A binder to the SnoaL-like domain from Streptococcus faces a mixed chemical problem: it must cover aromatic and aliphatic side chains on helices and strands while satisfying the charged and polar groups of the adjoining loops. Every structure and binding effect described here is predicted by computation, not measured.

Target sequence: MTNLETLTLFFRAENQRDWKTCQKFLHTKIIWELHEQKVSIIHGIEDYLYKIQQAYRHNTVQFSRLHTFSTDENRIVTILKNDFSQLSCDIFEFENGLIVREYKYLL

Starting nanobody: EVQLVESGGGLVQPGRSLTLSCAASGFTSSVNIMGWYRQAPGKQRELVAAISSGVAKYADSVKGRFTISRDNAKNSIYLQMNSLRPEDTALYYCAAYRALFIPEEYWGQGTQVTVSS

Numbering is sequential along each chain, not by an antibody scheme. Residues belong to the binder unless labelled as the target's.

Initially, I33 of CDR1 and A50, S52, V55 and K57 of CDR2 surround target F84. CDR3 lays F101 and I102 against hydrophobic side chains and forms salt bridges from R98 to target E36 and from E105 to target R57. Each variant is made from and compared with the parent, the best design so far.

## Variant 1

V55->F/I102->Y is strongly disfavored by the calculation. In the parent, V55 touches target F84 and I102 touches target L34. The variant has no reliable pose, so crowding by the larger rings is only a possible explanation.

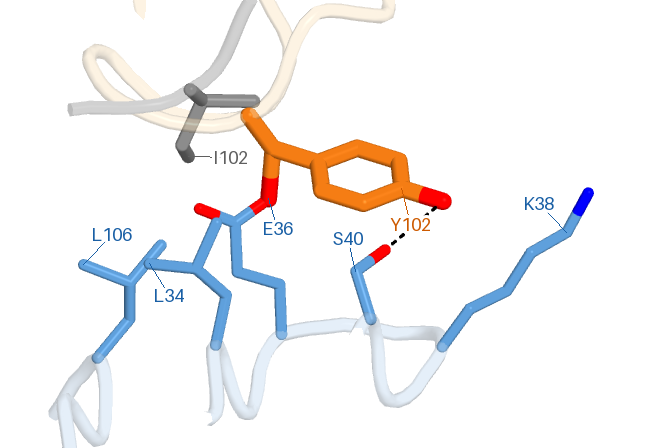
I102->Y near target L34, E36 and L106, with the old side chain gray, the new one orange and target residues blue. Dashes in these pictures mark polar contacts in a single prediction; the text counts only contacts that most of the models share.

## Variant 2

N32->Y, in CDR1, is predicted to boost binding and is carried forward. The asparagine only grazes target Q86, the tyrosine finds no lasting partner, and L100 leaves target N82. These contacts do not explain the gain.

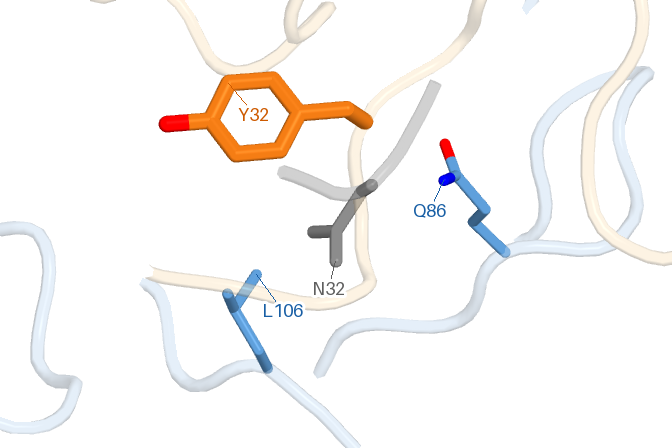
N32->Y with target Q86 and L106.

## Variant 3

K57->D/R98->L/L100->W/I102->W greatly underperforms in silico. It removes the positive charges paired with target D83 and E36, and puts bulky indoles where aliphatic side chains meet target L106, W32 and L34. No dependable pose emerges; charge or bulk could be responsible.

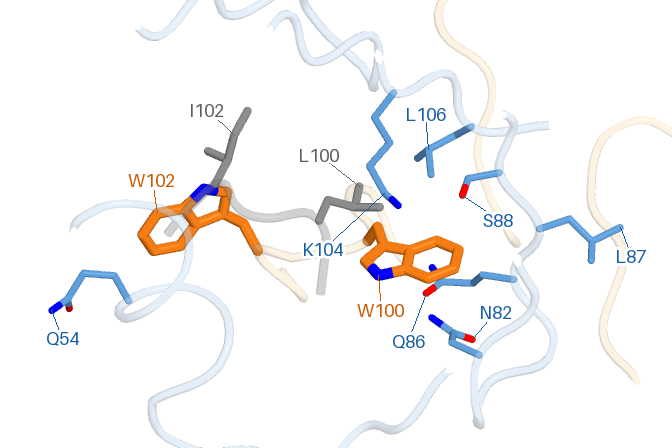
L100->W/I102->W with target Q86, K104 and L106.

## Variant 4

I102->V/P103->M comes out behind in the prediction. Within CDR3, the shorter valine gives up target W32 and L34, while methionine retains little of proline's packing against target K51, Q54 and A55. The binder shifts, breaking the R98 salt bridge, and new contacts from L100 and F101 apparently fail to compensate.

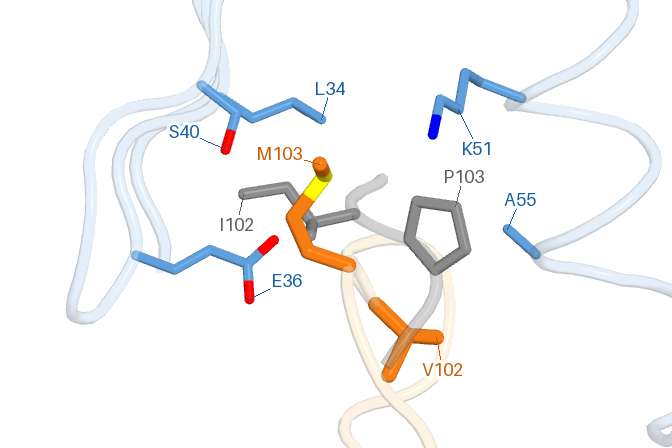
I102->V/P103->M near target L34, K51 and A55, with the old binder laid onto the new pose.

## Variant 5

I33->M is predicted to diminish binding sharply. Isoleucine rests against target F84, and with methionine the binder cannot be placed confidently. This single mutation suggests that the site prefers a branched hydrophobic side chain to a long, flexible one.

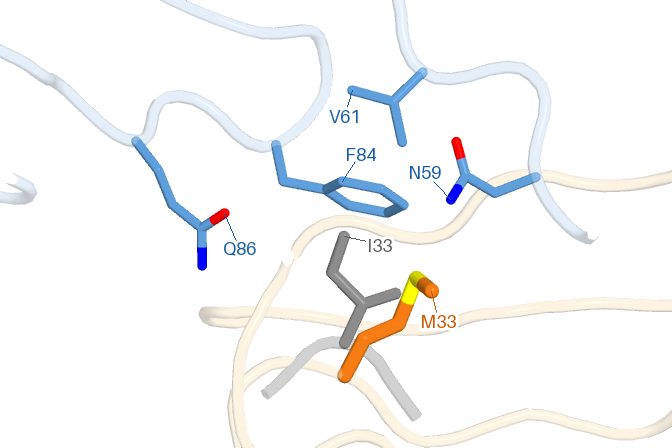
I33->M with target V61, F84 and Q86.

## Variant 6

The calculation heavily disfavors K57->I/E105->L. Hydrocarbon side chains can replace neither the salt bridge from K57 to target D83 nor the hydrogen bond from E105 to target H58. The pose becomes uncertain, and the two effects cannot be separated.

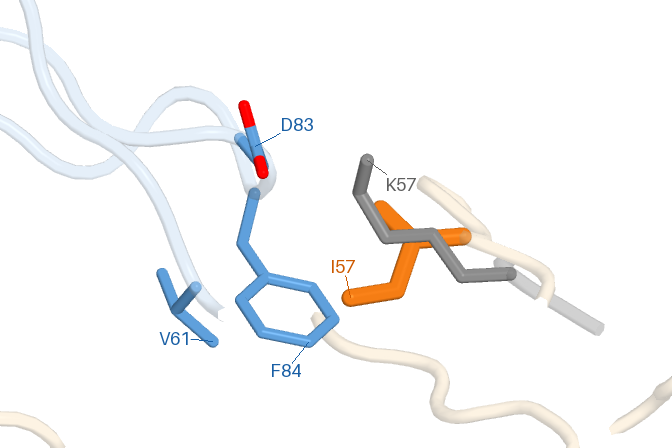
K57->I with target V61, D83 and F84.

## Variant 7

S53->N/F101->A outperforms the parent in silico by a wide margin and replaces it. In CDR2, where serine has no stable contact, N53 hydrogen-bonds to the backbone of target F84 and S85. In CDR3, A101 keeps target W32 and I52 but releases target Y48 and Y56.

Meanwhile, the A99 backbone gains a hydrogen bond to target Y56, and L100 reaches target L34 and K104. Removing the ring may let the loop settle better, although neither mutation can be credited alone.

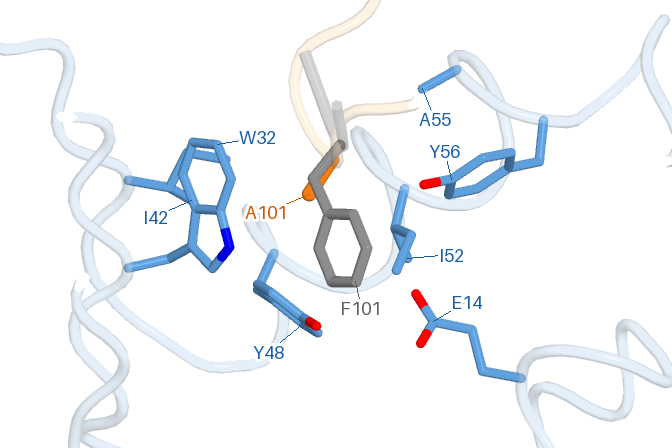
F101->A with target W32, Y48, I52 and Y56.

## Variant 8

V55->I/A99->P is predicted to destabilize the complex severely. I55 still meets target F84. In CDR3, proline lies against target Y56 and V61, but the backbone hydrogen bond to that tyrosine disappears, consistent with proline's lack of an amide hydrogen. S52 also loses its hydrogen bond to target Q86, and L100 and A101 lose some packing.

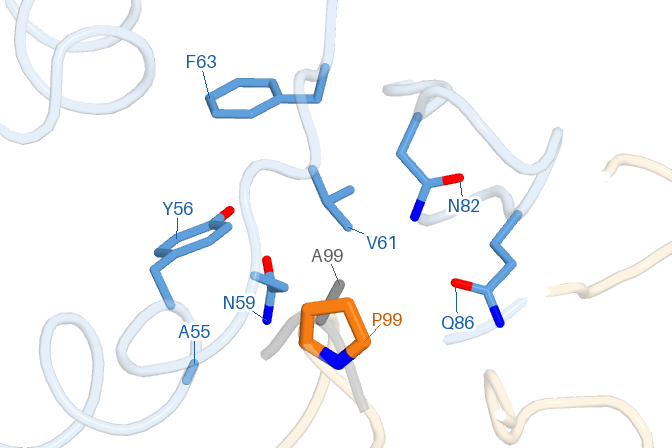
A99->P with target Y56, V61 and F63.

## Variant 9

V55->I alone comes out about level in the prediction, and the parent stays. Either side chain covers target F84, and the K57 salt bridge is lost at little apparent cost. By inference, the penalty in variant 8 depends on the proline in that setting.

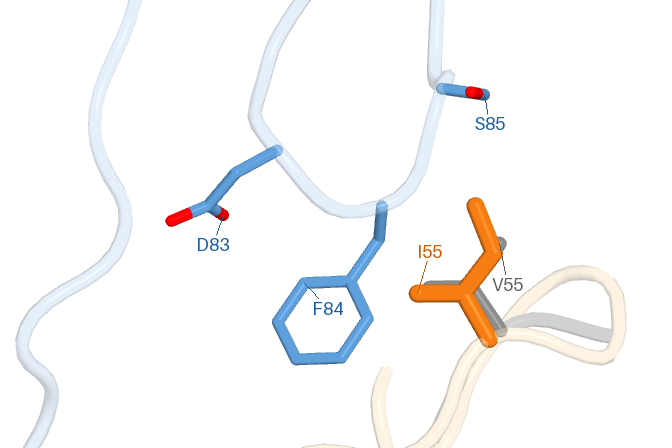
V55->I with target D83, F84 and S85.

## Variant 10

N53->D/Y97->F falls far behind in the prediction. F97, in CDR3, preserves the contact with target N59, but D53 loses the bonds to the target backbone, plausibly because a carboxylate cannot donate hydrogen bonds as an amide does. The bond from A99 to target Y56 also vanishes, and a cost from F97 cannot be excluded.

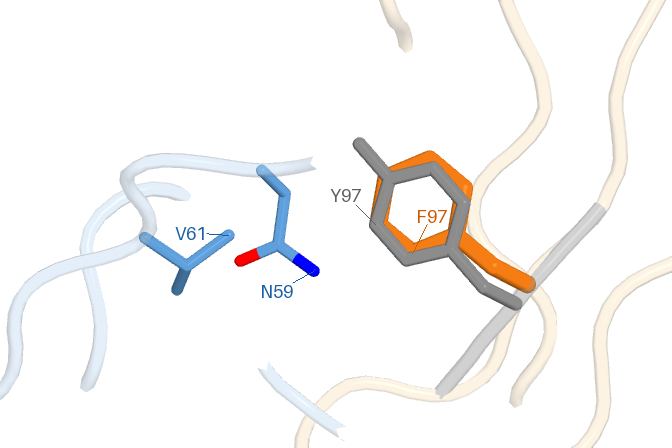
Y97->F with target N59 and V61.

## Variant 11

T28->N/I102->L/P103->D/E105->D underperforms badly in silico. Position 28 in CDR1 remains off the interface, L102 adds target K51 to its contacts, and D105 still pairs with target R57. However, D103 abandons proline's packing on the helix, and S52, R98 and A99 lose their polar links, which together may account for the decline.

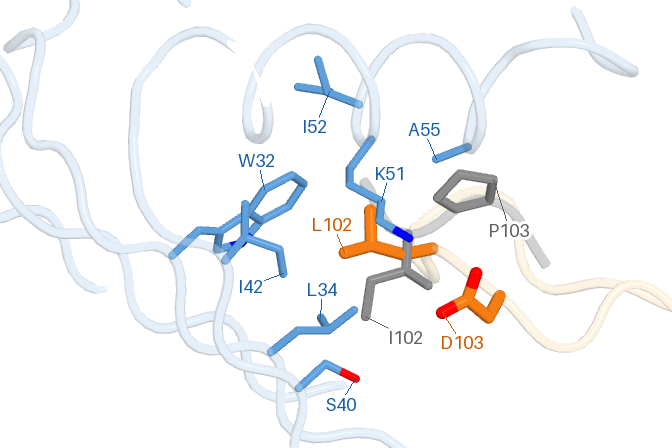
I102->L/P103->D with target W32, L34, I42 and K51.

## Variant 12

I33->R/S52->I/R98->H/A99->W is predicted to diminish binding greatly. It introduces charge beside target F84, removes the hydroxyl bonded to target Q86, shortens the partner of target E36, and adds bulk by target V61 and F63. Any of these could explain why no trustworthy pose is found.

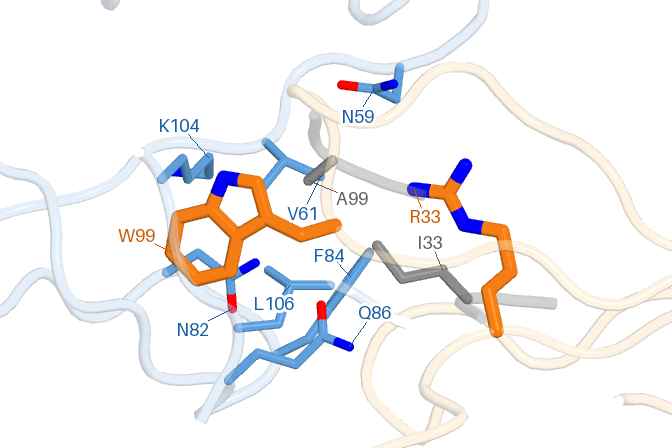
I33->R/A99->W with target V61, F84 and Q86.

## Variant 13

The calculation strongly disfavors I33->T/S52->Y. Both parent residues touch target F84, and the variant's placement is unresolved. Threonine offers less hydrophobic surface, while tyrosine may be too large for serine's place beside target Q86.

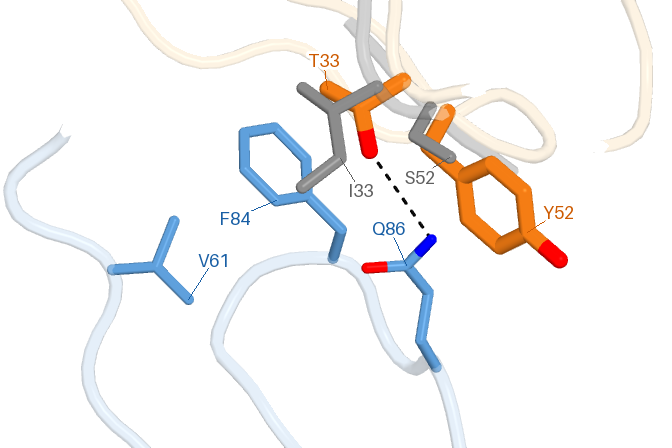
I33->T/S52->Y with target V61, F84 and Q86.

## Variant 14

S52->A/E105->P comes out far behind in the prediction. Alanine still touches target F84 but has no hydroxyl for target Q86. Proline forfeits the salt bridge to target R57 and merely brushes target H58. These polar losses, with that of the A99 backbone bond, probably contribute.

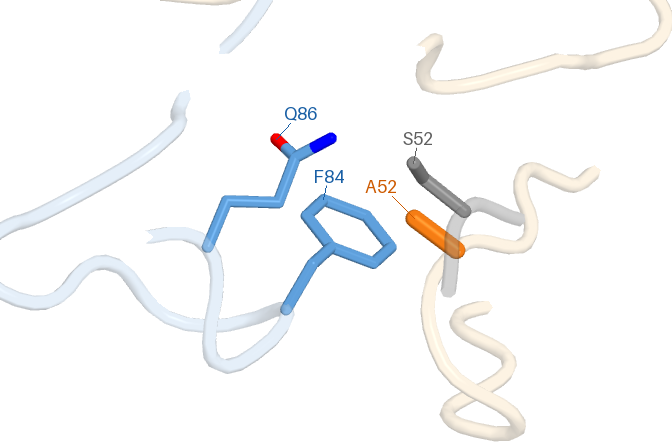
S52->A with target F84 and Q86.

## Variant 15

A50->L/R98->Y is predicted to destabilize the complex substantially. L50 stays on target F84. Y98 trades the salt bridge to target E36 for packing against target Q86 and L106 and a hydrogen bond to the backbone of target L87. The binder moves, disturbing S52 and L100, so the new contacts seem to cost more than they return.

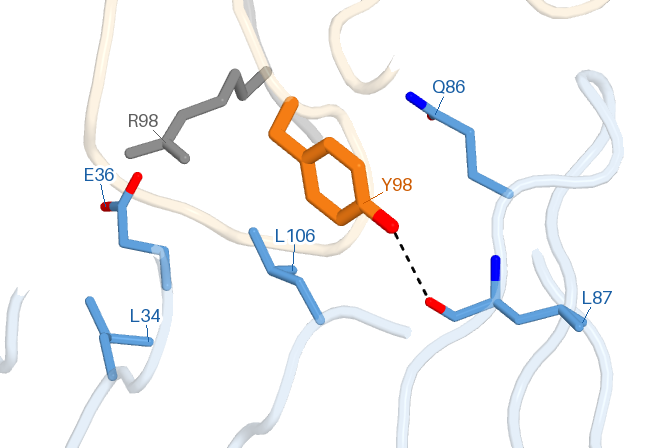
R98->Y with target E36, Q86, L87 and L106.

## Variant 16

I102->L/E105->P greatly underperforms in silico. In a shifted pose, L102 leaves target W32 and I42, though its backbone bonds to target E36. P105 has no lasting contact, and A99 loses its bond to target Y56. Removing the glutamate may deprive the loop of an anchor.

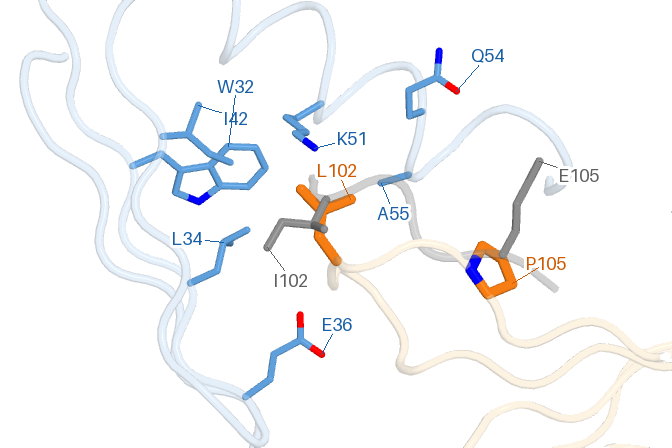
I102->L/E105->P with target W32, L34, E36 and K51.

## Variant 17

V55->I/A99->P/I102->L/P103->D is favored by the calculation and becomes the parent. L102 keeps target W32 and exchanges target L34 and I42 for target Y48 and I52, which F101 originally touched. P99 lacks the backbone hydrogen bond but lies against target A55, Y56 and V61. D103 only grazes target A55, and I55 remains on target F84.

Each mutation has appeared in a disfavored variant. Together, moving the proline from position 103 to 99 may reshape CDR3 and seat leucine against the helix, though no variant isolates this effect.

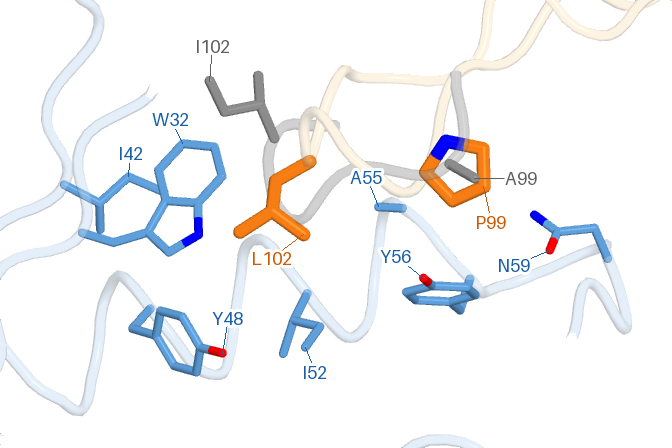
A99->P/I102->L with target W32, Y48, I52, A55 and Y56.

## What the predictions favor

Variant 17 is the best design overall, far ahead of the start in the prediction. It carries N32->Y/S53->N/V55->I/A99->P/F101->A/I102->L/P103->D.

Final sequence: EVQLVESGGGLVQPGRSLTLSCAASGFTSSVYIMGWYRQAPGKQRELVAAISNGIAKYADSVKGRFTISRDNAKNSIYLQMNSLRPEDTALYYCAAYRPLALDEEYWGQGTQVTVSS

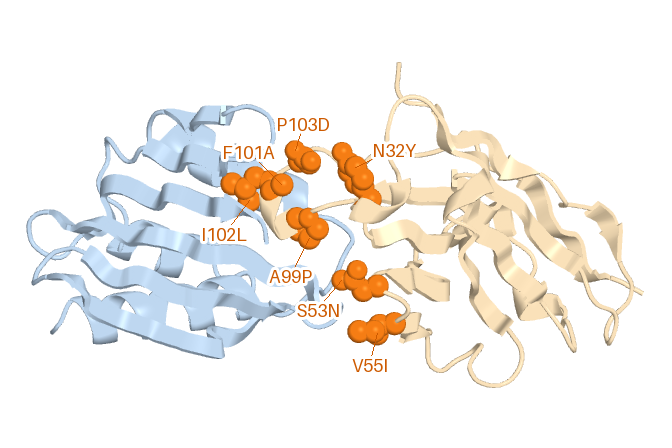
The final complex, with the target pale blue, the binder pale orange and side chains that differ from the start as orange spheres.

Around target F84, the predictions favor isoleucine at 33, small residues at 50 and 52, valine or isoleucine at 55, and lysine at 57, with an amide at 53 to bond to the target backbone. They also favor retaining R98 opposite target E36 and E105 beside target R57 and H58. Framework Y37 and W107 flank that histidine, while Y97 covers target N59.

Over the hydrophobic patch at target W32, Y48, I52 and Y56, the favored CDR3 combines P99, a small residue at 101 and an aliphatic one at 102, with L100 reaching target L106. These positions are best judged together, since P99 is favored only alongside L102 and D103. The predictions discourage much added bulk around target F84, aromatic rings at 102 and removal of the charges at 98 and 105, although most of this evidence comes from combined mutations.